Engineer: This site on a bacterial nucleotidyltransferase family protein mixes exposed hydrophobic side chains with acidic ones. How does a binder cover the greasy surface while accommodating charges that prefer water?

The target is: MSLSRREEILEVLRRSLSDLASRYDVASLRLFGSAARGEDTEHSDIDLVVSFRSAPTFDRYMDLLYALEDLLGAPIDLVTTGSLKPRLEERVHREGVLVA

The starting minibinder, 79 residues long, is: SEAIAFVESLVGRITSLDDLANAISEIRKRYRELKDVLRFLYHAEKFIERILREDEEAAVEVGKEILLKVAELIAEAEQ

Modelled complex:
């Protein structure tokens, strides 16, 4: 049984979500960009949008980034929900895939 | 190290958001071959932008603290 790269990314993230929420205060996580559309290449960053239950410190934000890079074996472009421009926010909601 | 001295000099002159932006630009220019540093700075800027939306003085102070972490990262990368 083989999975698409998108499905593999989602499966790994979904399996890890309880740990990510516990360790890094993650409230929600969403895959977007080329990986979510199934158009990524091996050189593409994996685009993720995160919300935290409370405002993170920079250390917690970077710890999460590094944990995601280790977990997925690829560079991560991590963006918080509060920093999205309106046009990008609309695209994330339309094209993004909620992990949980 | 030379990296720590360089960055500390820039941080010591930061009194405004413009100063912070200029310091980040100078670090990028000088260390443009250090990909891990450039990626760290990219994410640092995204984090700072979030704070800036609510409190410019806090964003400048957090930015200065992050740049000192960047100096350590540069020194480590140059070993």
């Amino acid at each position: 049984m083989s999975l698409s790269r998108r499905e593999e990314i989602l499966e790994v993230l979904r399996r890890s979500l309880s740990d990510l929420a516990s360790r890094y205060d993650v409230a929600s996580l969403r895959l977007f960009g080329s990986a979510a559309r199934g158009e990524d290449t091996e050189h593409s960053d994996i685009d993720l949008v995160v919300s935290f239950r409370s405002a993170p410190t920079f250390d917690r934000y970077m710890d999460l980034l590094y944990a995601l890079e280790d977990l997925l074996g690829a560079p991560i472009d991590l963006v918080t929900t509060g920093s999205l421009k309106p046009r990008l926010e609309e695209r994330v909601h339309r094209e993004g895939v909620l992990v949980a | 190290s030379e990296a720590i001295a360089f960055v500390e000099s820039l941080v010591g002159r930061i009194t405004s958001l413009d100063d912070l932006a200029n310091a980040i630009s100078e670090i990028r220019k000088r260390y443009r071959e250090l990909k891990d540093v450039l990626r760290f700075l990219y994410h640092a800027e995204k984090f700072i932008e979030r704070i800036l939306r609510e409190d410019e003085e806090a964003a400048v102070e957090v930015g200065k603290e992050i740049l000192l972490k960047v100096a350590e990262l540069i020194a480590e990368a140059e070993q």

Analyst: Every structure and binding effect here is computed, not measured. The binder lays helix 3 across the site, with support from helix 4. Each mutant carries swaps in the binder and is compared with the working design, the best so far.

Engineer: Imagine Phe40 to Trp, Tyr42 to Thr, Phe47 to Val and Arg50 to Tyr. Both phenylalanines touch target Phe58, Tyr42 hydrogen-bonds to target Asp77, and Arg50 meets target Thr80. How would affinity compare?

Analyst: Predicted affinity is lower, and no reliable pose emerges. Shrinking Phe47 may uncover hydrophobic surface, but no swap is isolated.

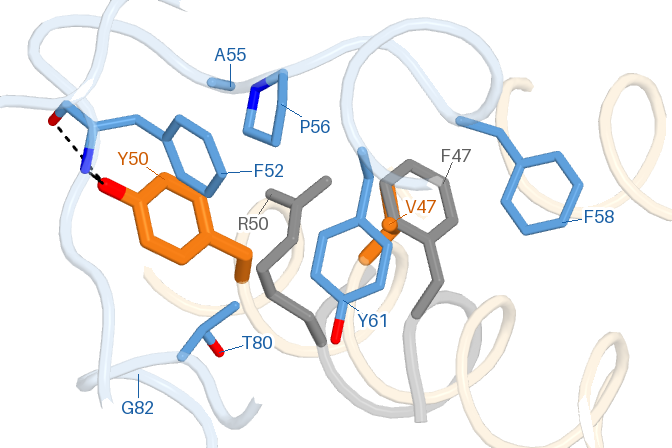
Arg50 to Tyr and Phe47 to Val, with old side chains gray and new ones orange, near target Pro56, Phe58, Tyr61 and Thr80 in blue. Each close-up shows one of several predicted models, with close polar atoms joined by dashes; the discussion ignores those that don't recur across predictions.

Engineer: Tell me if His43 to Pro, Lys46 to Met, Phe47 to Tyr and Arg53 to Asn compromise binding. His43 touches target Met62, Leu65 and Asp77, Lys46 and Phe47 reach target Tyr61, and Arg53 hydrogen-bonds to the backbone of target Gly82.

Analyst: Yes, predicted binding suffers badly, with no dependable placement. Proline inside helix 3 is a plausible culprit, since it breaks helical hydrogen bonding.

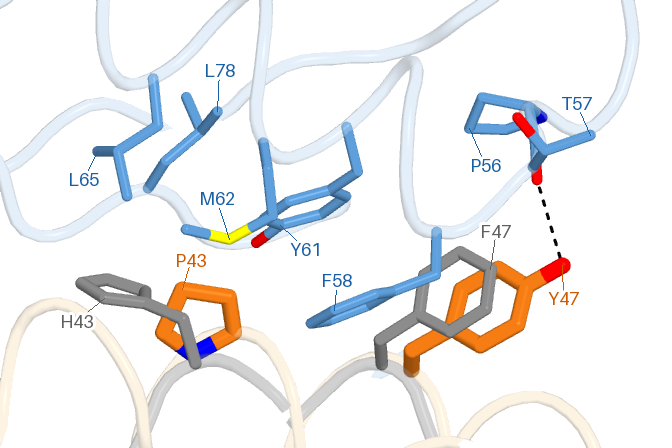
His43 to Pro and Phe47 to Tyr near target Phe58, Tyr61, Met62 and Leu65.

Engineer: Rate Phe40 to Met, His43 to Arg, Ala44 to Ile and Arg53 to Glu. Phe40 and Ala44 lie against target Phe58, while His43 and Arg53 hydrogen-bond to the target backbone.

Analyst: Strongly negative for predicted affinity, and the pose is uncertain. Larger residues at 43 and 44 may crowd the contact face.

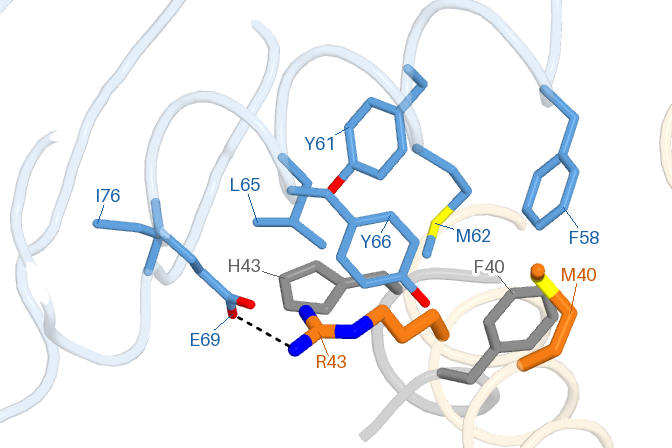
His43 to Arg and Phe40 to Met near target Phe58, Met62, Leu65 and Ile76.

Engineer: Estimate the effect of Ala44 to Leu and Arg53 to Ala, at those contacts with target Phe58 and Gly82.

Analyst: The pair is expected to impair binding. Leu44 still touches target Phe58, Ala53 loses contact, and the binder shifts, breaking its Arg39 salt bridge to target Asp45. Leucine's bulk may displace the helix.

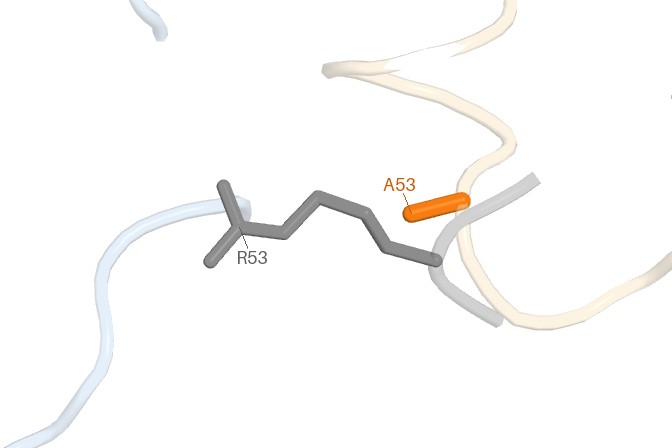
Arg53 to Ala, with the old binder overlaid on the new pose and no target residue close enough to draw.

Engineer: How does Arg50 to Tyr with Arg53 to Ala fare? The arginines meet target Thr80 and Gly82, respectively.

Analyst: It fares better in the prediction and becomes the working design. Tyr50 spreads over target Pro56, Thr80 and Gly82, while Ala53 only grazes Gly82. The ring's broader coverage probably outweighs the lost hydrogen bond.

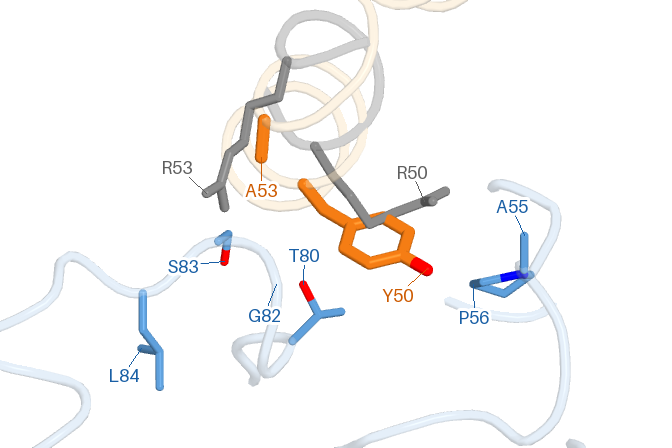
Arg50 to Tyr and Arg53 to Ala near target Pro56, Thr80 and Gly82.

Engineer: Picture only Phe47 to Leu and Glu49 to Leu. Phe47 covers target Pro56, Thr57, Phe58 and Tyr61, whereas Glu49 has no consistent partner. Where would affinity land?

Analyst: Far lower, as modelled, with no trustworthy pose. Leucine is hydrophobic but may not replace a flat ring spanning that surface.

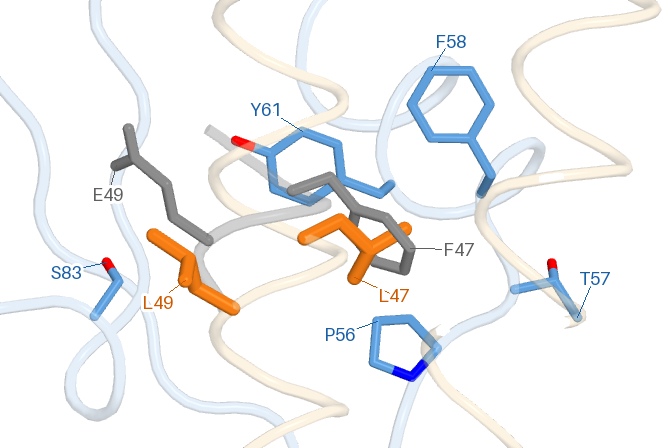
Phe47 to Leu and Glu49 to Leu near target Pro56, Phe58, Tyr61 and Ser83.

Engineer: Do Glu49 to Val and Lys69 to Leu compromise binding? Lys69, on helix 4, leans on target Phe58 and pairs with target Asp59.

Analyst: Yes, predicted binding weakens. Val49 brushes target Ser83, and Leu69 keeps the Phe58 contact without the salt bridge. That loss may matter, even though binder Lys46 gains a bridge to target Asp77.

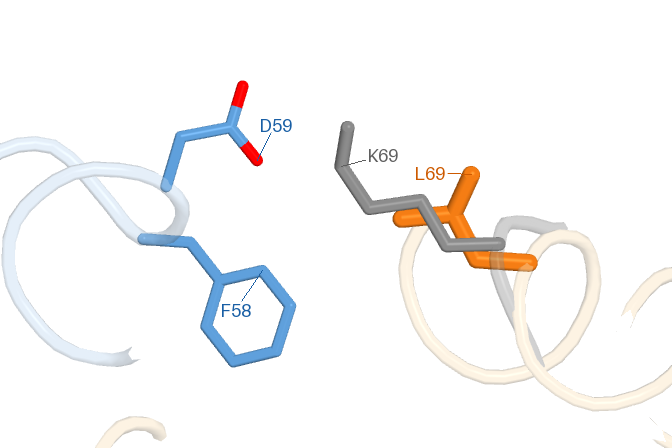
Lys69 to Leu near target Phe58 and Asp59.

Engineer: Rate Asp19 to Glu, Tyr42 to Arg, Lys46 to Arg and Glu54 to Gln. Tyr42 hydrogen-bonds to target Asp77, Lys46 skims target Tyr61 and Leu78, and the others lack stable contacts.

Analyst: Positive for predicted affinity, so all four carry forward. Arg42 forms salt bridges with target Asp45 and Asp77, and Arg46 pairs with Asp77 while resting on target Val79. Matching this acidic patch is the likely benefit, although binder His43 loses its hydrogen bond to the backbone of target Ile76.

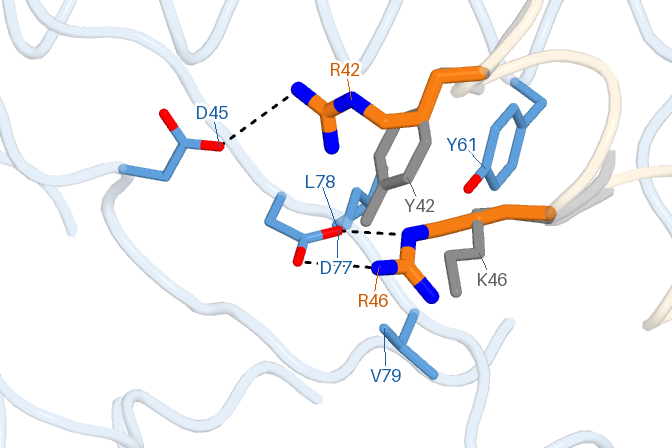
Lys46 to Arg and Tyr42 to Arg near target Asp45, Asp77 and Val79.

Engineer: Estimate Arg42 to His, Arg46 to His, Tyr50 to Asn and Ala53 to Leu. The arginines hold that acidic patch, Tyr50 covers target Pro56 and Thr80, and Ala53 grazes target Gly82.

Analyst: They likely impair binding, by prediction. Both histidines hydrogen-bond to target Asp77, Asn50 bonds to Thr80 but leaves Pro56, and Leu53 touches target Gly82 and Ser83. Mostly neutral histidines seem poor substitutes for charged partners.

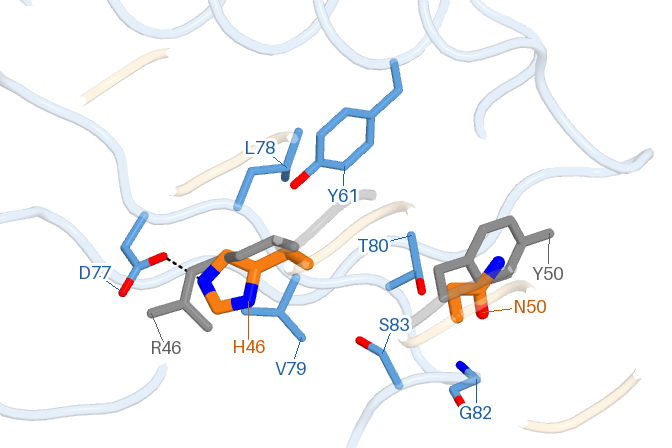
Tyr50 to Asn and Arg46 to His near target Asp77, Val79 and Thr80.

Engineer: Describe how Arg42 to Asn with Ile66 to Met fares. Arg42 bridges target Asp45 and Asp77, and Ile66 touches target Phe58 from helix 4.

Analyst: Far worse, as computed. Met66 still reaches Phe58, but Asn42 finds no lasting partner, which points toward the lost salt bridges without clearing methionine.

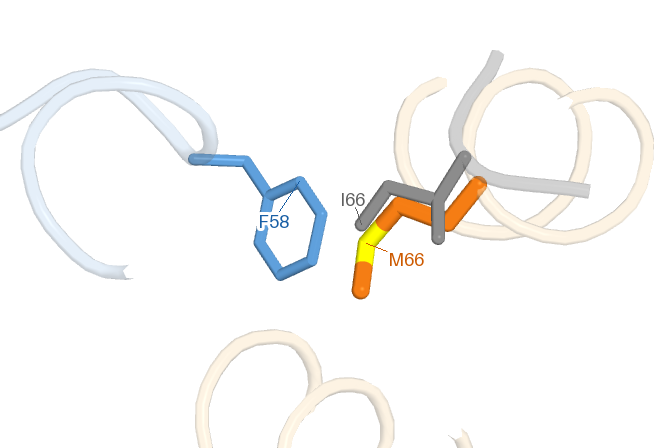
Ile66 to Met beside target Phe58.

Engineer: Imagine Phe47 to Ala, Glu49 to Met, Ile66 to Phe and Lys69 to Arg. Glu49 skims target Ser83, and the rest surround target Phe58. How does affinity compare?

Analyst: It is predicted to be much lower, with no convincing pose. Removing the ring at 47 while enlarging 66 and 69 probably spoils the fit around Phe58.

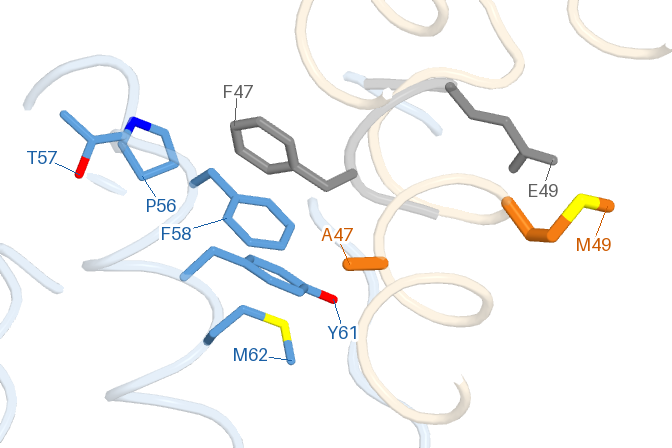
Phe47 to Ala and Glu49 to Met near target Pro56, Phe58 and Tyr61.

Engineer: Tell me if His43 to Gly and Ile51 to Val compromise binding. His43 rests on target Met62 and Leu65, and Ile51 has no regular target contact.

Analyst: They don't. Predicted binding strengthens, and both join the working design. Gly43 only brushes target Tyr61, Met62 and Leu65, Val51 stays off the target, and binder Arg39 loses a backbone hydrogen bond to target Ile76. The contacts don't explain the gain, though removing histidine might relieve crowding.

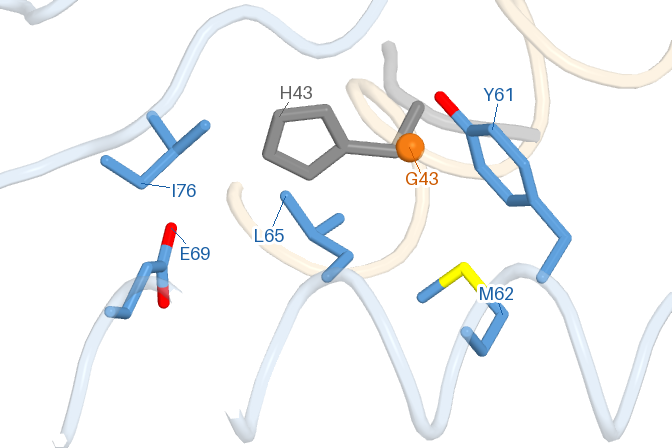
His43 to Gly near target Tyr61, Met62 and Leu65.

Engineer: Rate Tyr50 to Val with Ile66 to Phe. Tyr50 lies over target Pro56 and Thr80, and Ile66 against target Phe58.

Analyst: Strongly negative, the prediction says. Val50 retains only Thr80, and while Phe66 touches Phe58, binder Lys69 no longer does. Lost reach at 50 and excess bulk at 66 could both contribute.

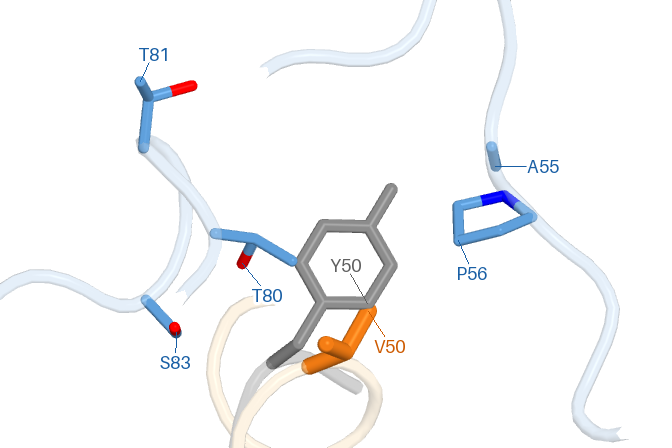
Tyr50 to Val near target Pro56 and Thr80.

Engineer: Estimate Arg39 to Leu, Arg42 to Phe, Glu49 to Ile and Tyr50 to Lys. On the target, Arg39 meets Tyr66 and Glu69, Arg42 meets Asp45 and Asp77, Glu49 skims Ser83, and Tyr50 covers Pro56 and Thr80.

Analyst: Binding is expected to be severely impaired, and the pose is unresolved. Hydrophobic replacements for the arginines plausibly leave target acids unpaired.

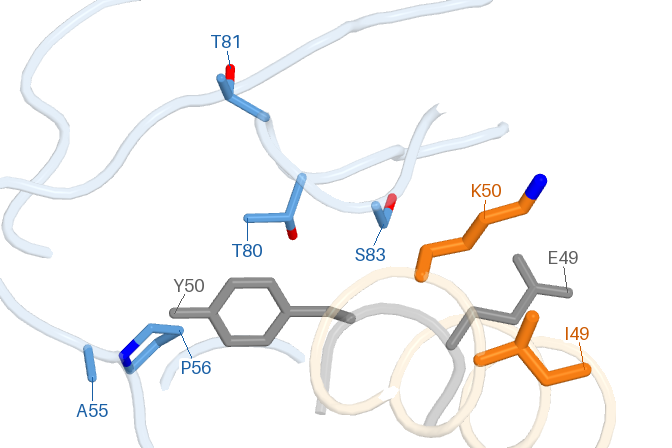
Tyr50 to Lys and Glu49 to Ile, overlaid on the earlier pose, near target Pro56, Thr80 and Ser83.

Engineer: How do Arg42 to Phe, Phe47 to Val, Glu49 to Tyr and Tyr50 to Ala fare? The old residues touch target Asp45, Phe58, Ser83 and Thr80, respectively.

Analyst: Far worse in the prediction, and the binder sits differently. Phe42 takes the patch that Phe47 held, Tyr49 reaches target Gly82, Leu84 and Arg87, and Val47 and Ala50 lose contact. That suggests the patch favors an aromatic ring.

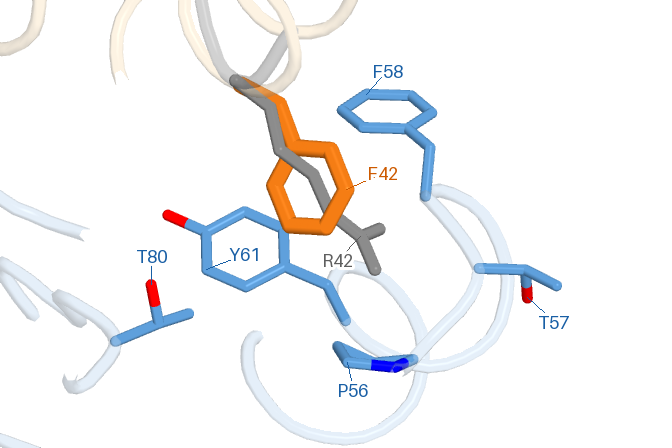
Arg42 to Phe, with the old binder overlaid on the new pose, near target Pro56, Thr57, Phe58 and Tyr61.

Engineer: Suppose only Glu33 to Arg, in a loop, and Leu73 to Met, in helix 4. Neither old residue keeps a target contact. How would affinity compare?

Analyst: Predicted affinity is roughly unchanged, so the working design stays. Neither new residue engages the target, which probably explains it.

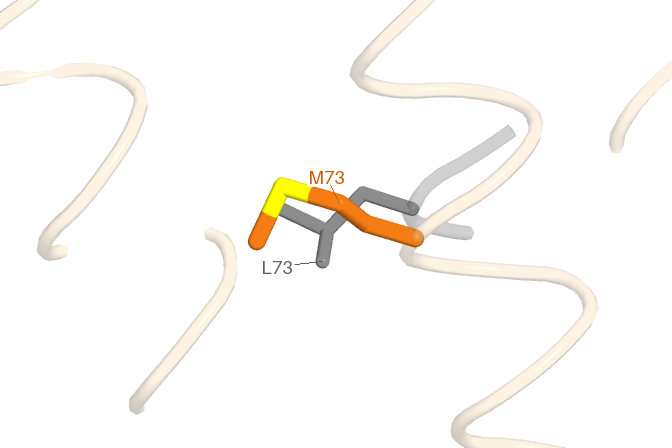
Leu73 to Met, with no target residue close enough to draw.

Engineer: Do Phe40 to Tyr, Arg42 to His, Arg46 to Tyr and Phe47 to His compromise binding? The phenylalanines flank target Phe58, and the arginines pair with target Asp45 and Asp77.

Analyst: Yes, modelled binding is weaker. Tyr40 adds target Tyr66, and His47 keeps most of the ring's contacts. His42 hydrogen-bonds to Asp77 and Tyr46 lies against it, but both salt bridges vanish, a likely cost.

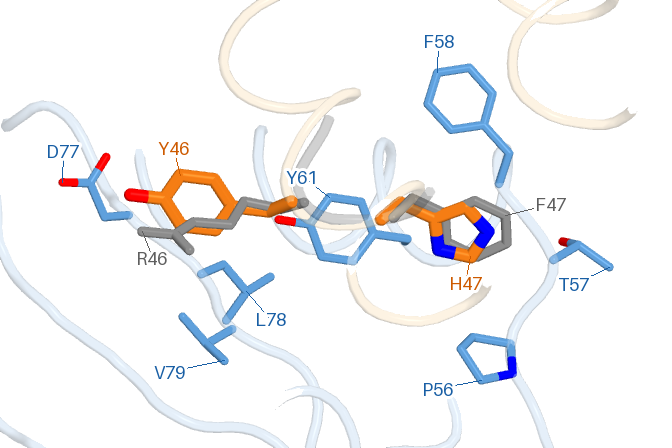
Phe47 to His and Arg46 to Tyr near target Phe58, Tyr61, Asp77 and Val79.

Engineer: Rate Glu26 to Leu, in helix 2, with Val70 to Leu, in helix 4. Neither position has a steady target partner.

Analyst: Most likely null for predicted affinity, and neither is kept. Both leucines stay off the target. Binder Arg39 gains target Asp70 and binder Tyr50 gains target Ser83, while binder Phe40 loses target Met62, changes that may offset one another.

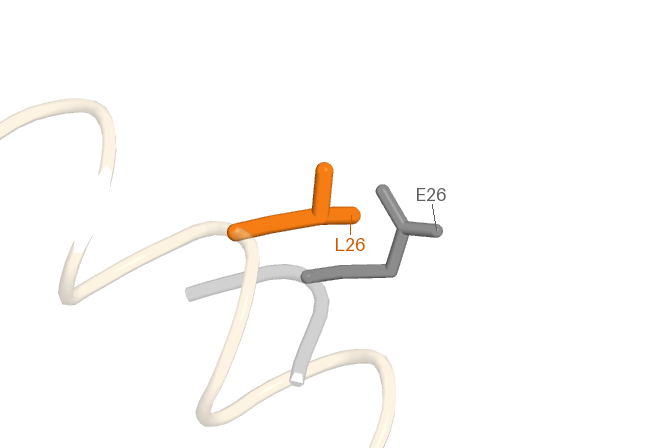
Glu26 to Leu, with no target residue near enough to show.

Engineer: Which design is best overall?

Analyst: The one carrying Asp19 to Glu, Tyr42 to Arg, His43 to Gly, Lys46 to Arg, Arg50 to Tyr, Ile51 to Val, Arg53 to Ala and Glu54 to Gln. It is predicted to bind far better than the start, with a confidently modelled interface.

Its sequence is: SEAIAFVESLVGRITSLDELANAISEIRKRYRELKDVLRFLRGAERFIEYVLAQDEEAAVEVGKEILLKVAELIAEAEQ

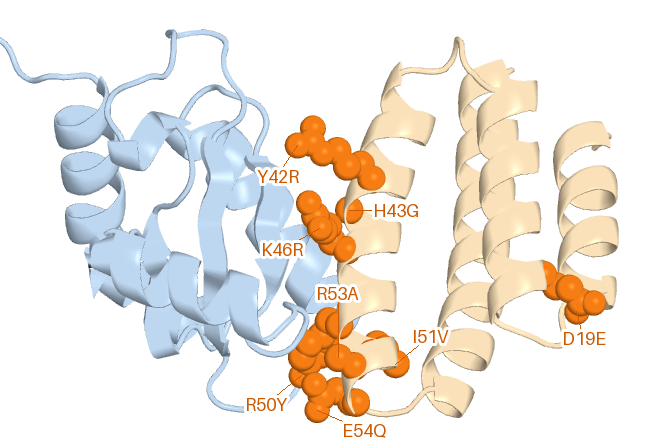
The final complex, with the target pale blue, the binder pale orange and side chains that differ from the start as orange spheres.

Engineer: What does this target want from a binder?

Analyst: The predictions favor enclosing target Phe58 with binder Phe40, Ala44, Phe47, Ile66 and Lys69, and extending the cover to target Pro56 and Thr80 with Tyr50. They favor arginines at binder positions 39, 42 and 46, facing target Glu69, Asp45 and Asp77, and small residues at binder positions 43 and 44.

They disfavor shrinking the binder's rings at 47 and 50, removing those positive charges, adding bulk at 44 or 66, and putting proline in the contact helix. Because the swaps come in groups, each single-position preference remains an inference.